Q: The target is photosystem II extrinsic protein V from Gracilaria tenuistipitata var. liui: MELDEATRTVTLEESGKTITLTPEQVKRGKRLFNNSCAQCHNGGITKTNPNIGLDPESLSGATPVRDNIRNLIEYIKDPTSYDGATSIAELHPSIKSAEIFPKMRNLTDEDLFAIAGHILIQPKIAAEKWGGGKIYY

The starting minibinder, 63 residues long, is: GPSEEEKQEAREVIEAARHAPKEEALKIISKYHRFLLKNASPEMVRFFLSLFFQLIEEMARNQ

Modelled complex:
């Protein structure tokens, strides 16, 4: 059964404007996330840094905030430390560093949109289970 | 998993980076990371990255 339209509607940008993914974009985002991101972020956690996951609280607490499509896409293109002060592209998979991270190669803007959508949709479906390693101890 | 010698080498790289200016520190870390990507197991790469992210969080707190 496909996700309903309200679930597929996510925040596009800091203004609060929203956008709705199609069912095909949702399926593409799940596939691409599993291929390029889930090695470290399966279930919305961050295996290399359990304190900062992909849960809504972690995304909103970043500088710049990461809780919208446009800012997630910019992060995937050129990631930074949580406080925004340091580029980490040489150590985090990204478009900028695709030469050393093969699974980031050939990702289009449409692919990045779908991945970002997957990240923002998951809390709507899985609630605390998305990024839950941070909560359970 | 990573040998104790591999782990100790990674810790020494992180300590060298801790004592260097920020831009030089990132170059030290990035060069070693690229070496590990070519020559070490995925588990060893993740061990090193965990040390790096701890360092970055410490620097953010202490600055």
């Amino acid at each position: 059964m496909e996700l309903d339209e309200a679930t597929r509607t996510v925040t596009l940008e800091e203004s609060g404007k929203t956008i709705t993914l199609t069912p095909e974009q949702v399926k593409r985002g799940k596939r691409l996330f599993n291929n390029s991101c889930a090695q470290c972020h399966n279930g919305g956690i961050t295996k290399t840094n359990p304190n900062i996951g992909l849960d809504p609280e972690s995304l909103s607490g970043a500088t710049p905030v990461r809780d919208n499509i446009r800012n997630l896409i910019e992060y995937i293109k050129d990631p930074t430390s949580y406080d925004g002060a340091t580029s980490i592209a040489e150590l985090h998979p990204s478009i900028k560093s695709a030469e050393i991270f093969p699974k980031m190669r050939n990702l289009t803007d449409e692919d990045l949109f779908a991945i970002a959508g997957h990240i923002l949709i998951q809390p709507k479906i899985a609630a605390e289970k998305w990024g839950g390693g941070k909560i359970y101890y | 998993g990573p040998s104790e010698e591999e782990k100790q080498e990674a810790r020494e790289v992180i300590e060298a980076a801790r004592h260097a200016p920020k831009e030089e520190a990132l170059k030290i870390i990035s060069k070693y990371h690229r070496f590990l990507l070519k020559n070490a197991s995925p588990e060893m790469v993740r061990f090193f990255l965990s040390l790096f992210f701890q360092l970055i969080e410490e620097m953010a707190r202490n600055q």

How does it sit on the target?

A: The predictions give it no dependable placement, so its contacts cannot be assigned. Every structure and outcome discussed here is computed, not measured. Each mutant is made from, and compared with, the best design so far, called the template.

Q: What does F52->I do in the binder's third helix?

A: The mutant ranks lower. It trades an aromatic ring for a branched side chain, but neither design settles into a position that would explain the result.

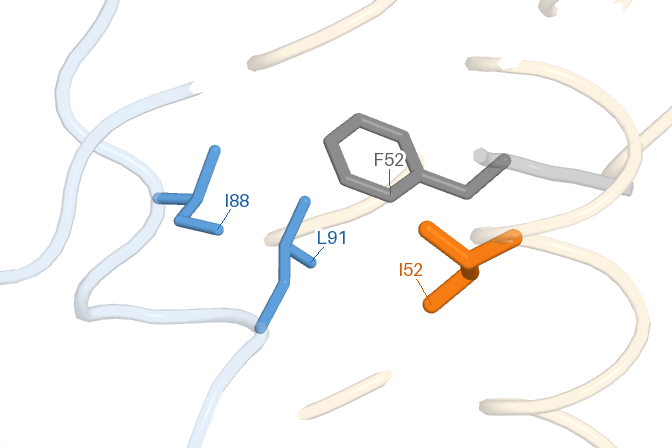
F52->I beside target I88 and L91, with the old side chain gray, the new one orange and target residues blue. Here and below, any dashes link polar atoms that lie close in one sampled model; a bond that most other predictions lack is treated as absent in the text.

Q: And R34->Y, in the second helix?

A: Predicted affinity is lower, and the placement stays uncertain. Losing a positive charge might matter, though that is only an inference.

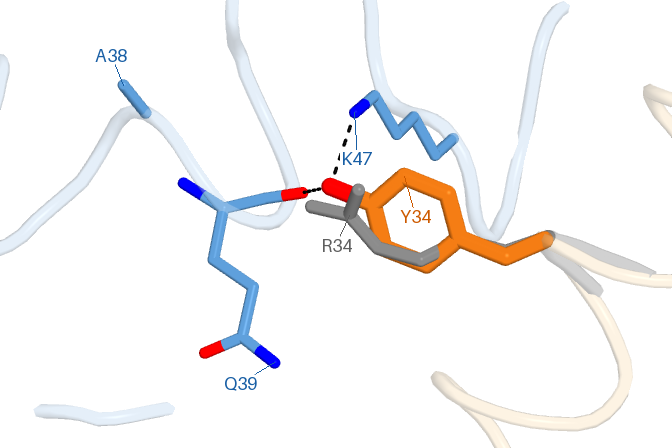
R34->Y near target A38, Q39 and K47, with the old binder overlaid on the new pose.

Q: What about L37->M, a turn further along?

A: This also ranks lower. Methionine is hydrophobic like leucine but more flexible, and there are no reliable contacts to show whether that matters.

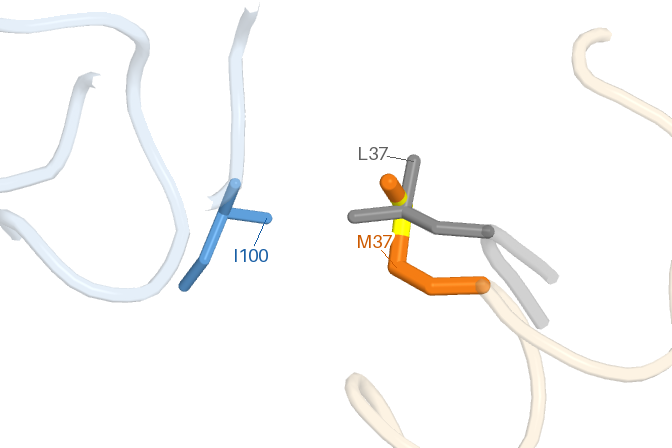
L37->M beside target I100.

Q: Near the end of the third helix, how does A60->T fare?

A: It ranks below the template. Threonine adds a hydroxyl and a branch close to the backbone, and the binder remains without a clear position.

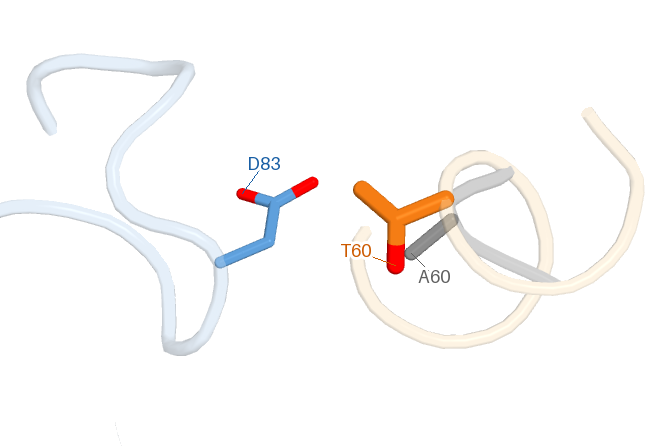
A60->T beside target D83.

Q: And a much larger residue there, A60->Y?

A: Predicted affinity is again lower. Where the ring would lie is too uncertain to suggest a cause.

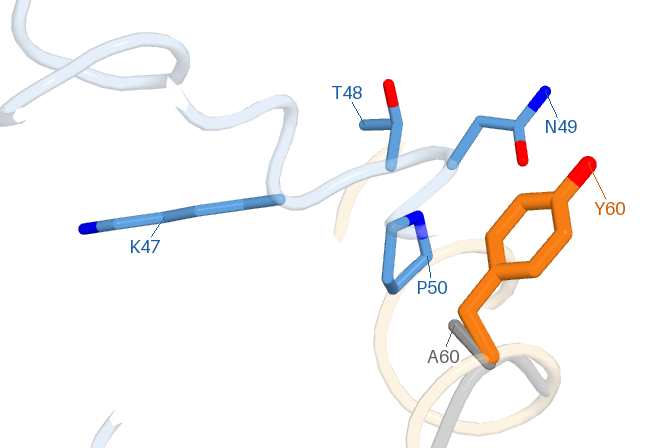
A60->Y near target K47, T48, N49 and P50, with the old binder overlaid on the new pose.

Q: What happens with K22->L, early in the second helix?

A: Exchanging this charge for a hydrophobic side chain lowers the ranking. The docking is still unresolved, as is the reason.

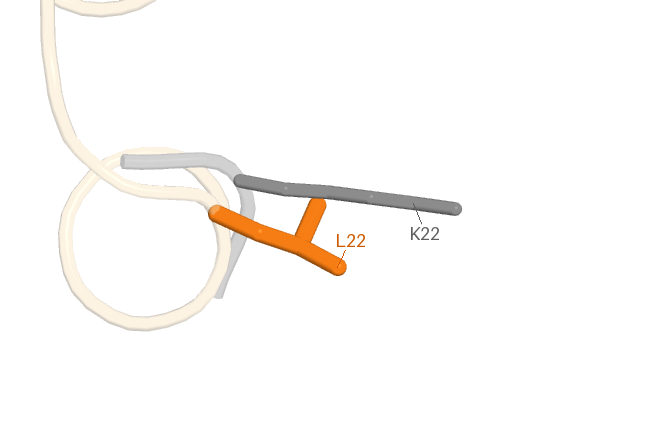
K22->L, with the old binder overlaid on the new pose and no target residue close enough to draw.

Q: How about L26->I in the same helix?

A: The mutant ranks lower, with no trustworthy pose. Isoleucine generally suits helices less well than leucine, which may contribute.

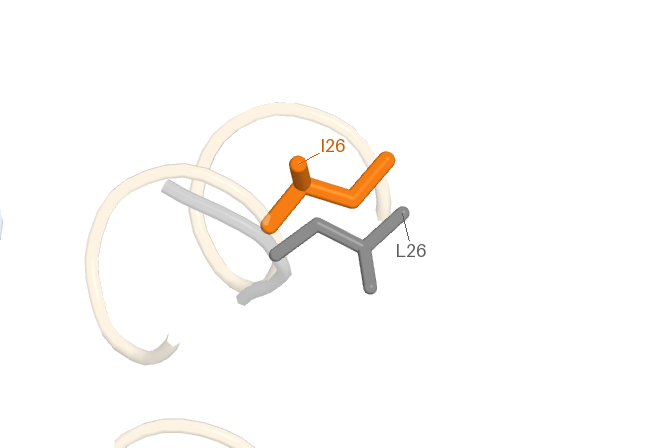
L26->I, with the old binder overlaid on the new pose and no target residue within drawing range.

Q: Back in the third helix, what does E57->H give?

A: Lower predicted affinity. An acid becomes a mostly neutral ring, but no contacts can be assigned to either.

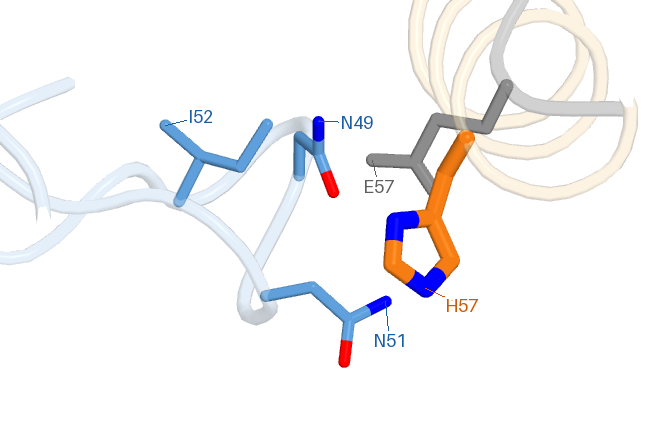
E57->H near target N49, N51 and I52.

Q: Suppose R46->H and E57->Y are made together in that helix?

A: The pair ranks lower and leaves the placement in doubt. Neither replacement can be blamed alone, and the starting design is still the template.

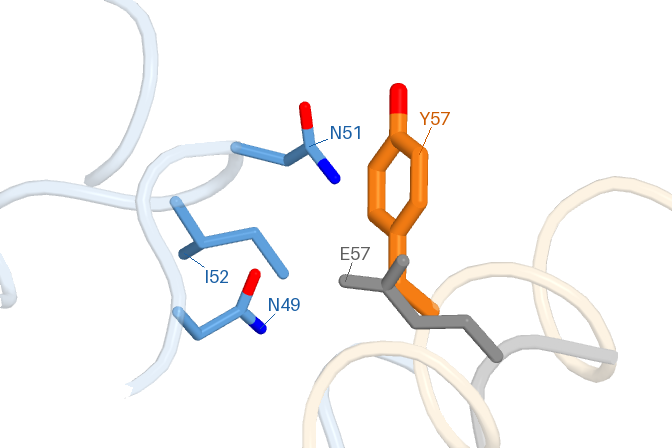
E57->Y near target N49, N51 and I52.

Q: What about R46->I by itself?

A: It ranks higher and becomes the template. The binder now has a defined pose, in which I46 grazes target Q39, C40 and T48. A compact hydrophobic side chain may suit this spot better than a long charged one, although such light contacts explain little.

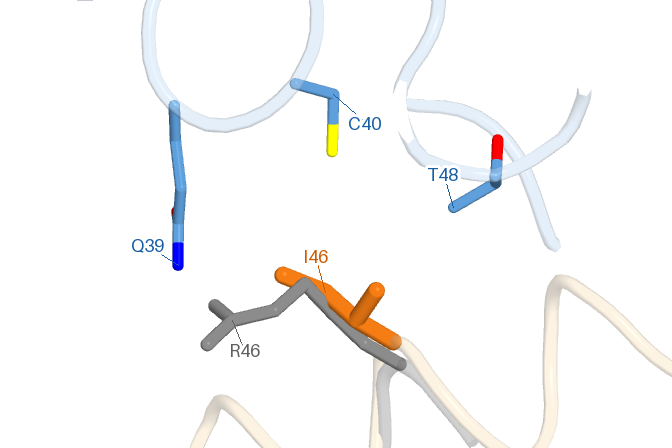
R46->I beside target Q39, C40 and T48.

Q: With I46 in place, what does F52->L do?

A: In the template, F52 rests against target I88 and L91. Predicted affinity is far lower with leucine, and the pose becomes unreliable. Leucine may fail to reproduce the ring's fit against that hydrophobic pair.

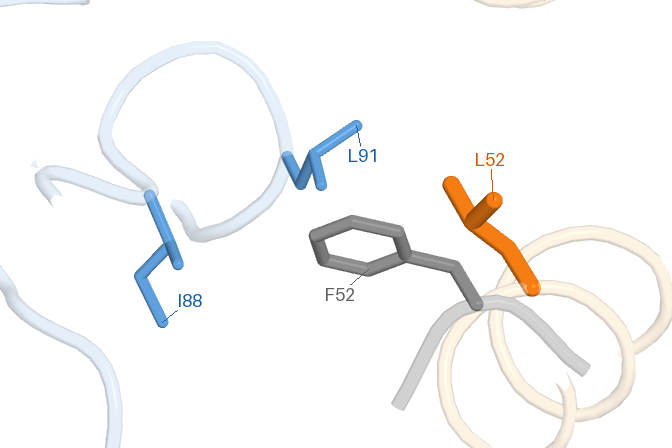
F52->L beside target I88 and L91.

Q: And a polar residue there, F52->N?

A: This removes the same ring from target I88 and L91, and the mutant ranks far lower. It too loses a clear placement, plausibly because an amide is a poor partner for two hydrocarbon side chains.

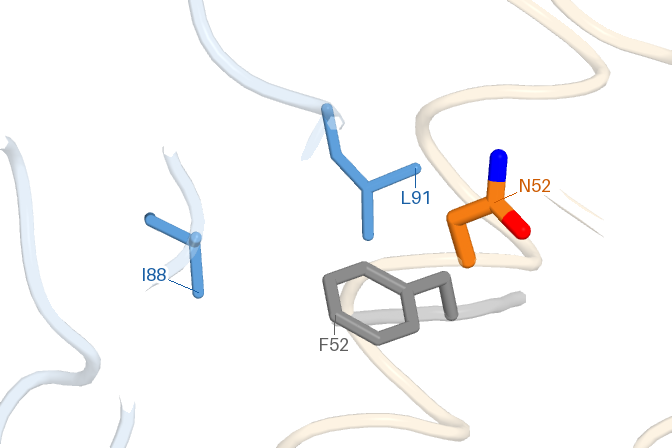
F52->N beside target I88 and L91.

Q: What comes of combining S30->A in the second helix with A60->S in the third?

A: Beforehand, S30 lies against target E90, and A60 only just reaches target D83. The modelled interface improves, and both replacements enter the template. A30 keeps the contact with E90, while S60 forms a hydrogen bond to D83. That bond may help, as may alanine's preference for helices, but their effects cannot be separated.

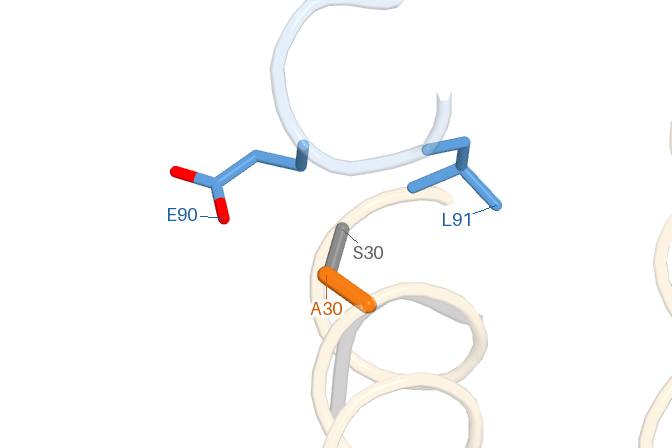
S30->A beside target E90 and L91.

Q: How does the neighboring I29->M fare?

A: I29 packs against target L91. With methionine, predicted affinity is far higher, and this mutant becomes the template. Yet M29 only brushes L91, so the contacts do not explain the gain. Perhaps an unbranched, flexible side chain lets nearby residues settle better.

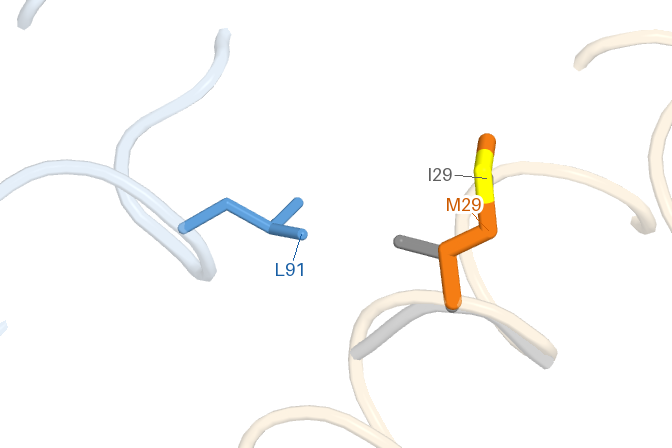
I29->M beside target L91.

Q: What about S60->N?

A: S60 has its hydrogen bond to target D83. The mutant ranks lower, so serine stays. N60 lies against D83 and hydrogen-bonds to it and to target S81 and T86, which shows that added bonds need not raise predicted affinity. The cost of ordering and desolvating the larger side chain may outweigh them.

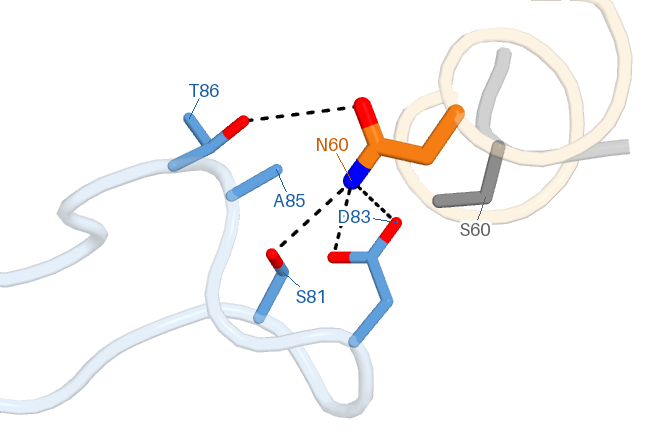
S60->N among target S81, D83, A85 and T86.

Q: And F52->A, on the present template?

A: F52 still sits against target I88 and L91. The modelled interface improves, and alanine is carried forward. A52 hardly reaches L91, but binder F53 now packs against L91 and gives up its packing on target N49, while binder I46 settles against target C40.

The freed space may let the helix reseat, with F53 taking over some of the ring's role. Isoleucine, leucine and asparagine might be too large to allow that while fitting less well than phenylalanine. They belong to earlier templates, however, so the comparison is indirect.

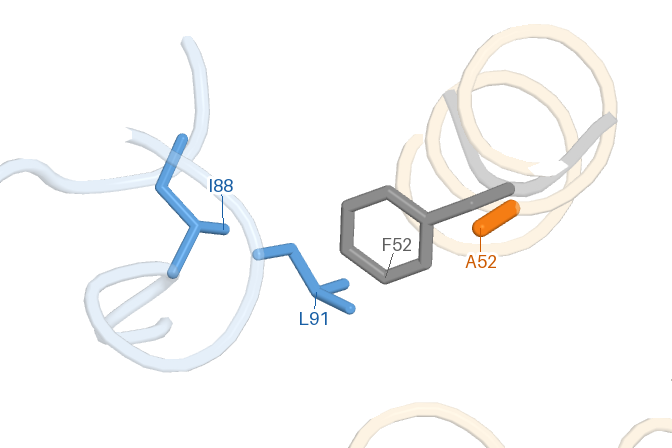
F52->A beside target I88 and L91.

Q: What does H33->M do in the second helix?

A: H33 hydrogen-bonds to the backbone of target E90 and nestles against target L91 and F101. The mutant ranks far lower and can no longer be placed reliably, so histidine stays. Its ring probably matters because it supplies both a flat packing surface and a directed hydrogen bond, a combination methionine lacks.

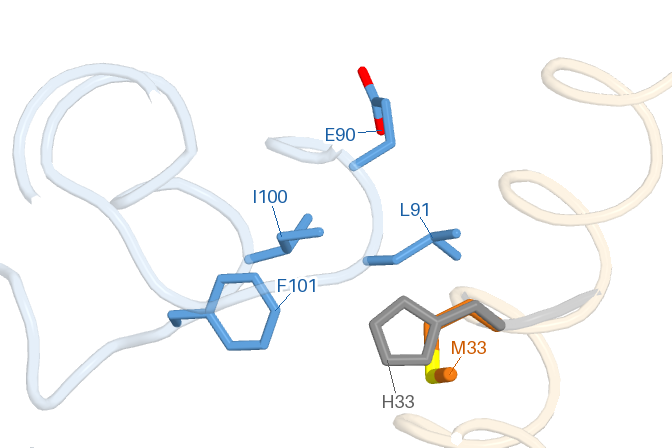
H33->M near target E90, L91, I100 and F101, with the mutant overlaid on the template's pose.

Q: And A30->H?

A: A30 lies against target E90. Predicted affinity is essentially unchanged, and the template keeps alanine. H30 touches target L91 as well as E90, suggesting that there is room for a larger residue but little to gain from it.

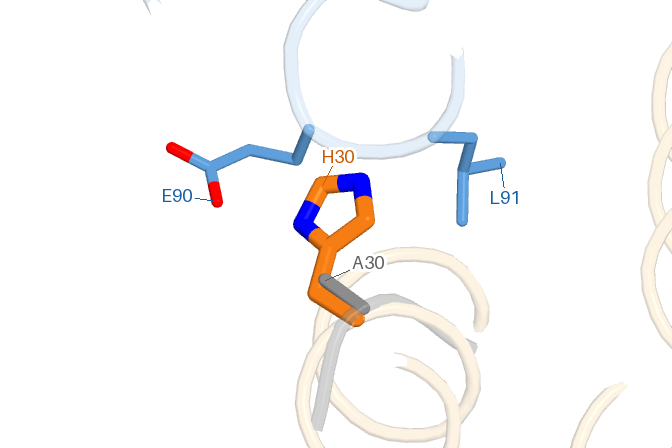
A30->H beside target E90 and L91.

Q: Which design is best overall?

A: The one carrying I29->M, S30->A, R46->I, F52->A and A60->S. It ranks far higher than the start, and its interface is predicted with confidence.

Its sequence is: GPSEEEKQEAREVIEAARHAPKEEALKIMAKYHRFLLKNASPEMVIFFLSLAFQLIEEMSRNQ

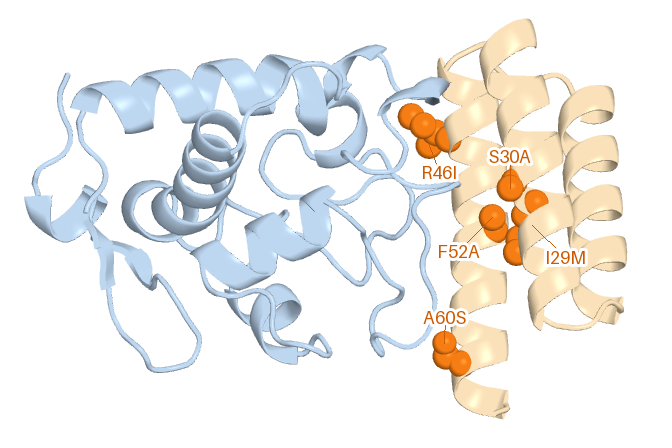
The whole final complex, with the target pale blue, the binder pale orange and side chains that differ from the start as orange spheres.

Q: What does this target want from a binder, then?

A: The predictions favor two helices laid against a surface made largely of target loops, with hydrophobic packing around target L91 and T48. From the binder's third helix, aromatic F53 covers target T48, I88 and L91. Binder L49 meets T48 and L91, binder S50 meets T48, and hydrophobic binder I46 sits against target C40, K47 and T48. From the second helix, H33 bonds to the target's E90 backbone while packing against L91 and F101, and binder L26 and L37 contact target T86 and I100 respectively.

Polar partners complete the modelled interface. Binder R34 forms salt bridges with target E90 and E99, and binder K22, E57 and S60 hydrogen-bond to target T86, N49 and D83 respectively.

The predictions also favor methionine at binder position 29, alanine at 52 in this setting and a small residue such as serine at 60, while 30 accepts alanine or histidine. They disfavor methionine at 33, the mid-sized replacements tried at 52, and threonine, tyrosine or asparagine at 60. They support keeping K22, L26, R34, L37 and E57 too, though more tentatively, since those comparisons involve designs with no settled pose.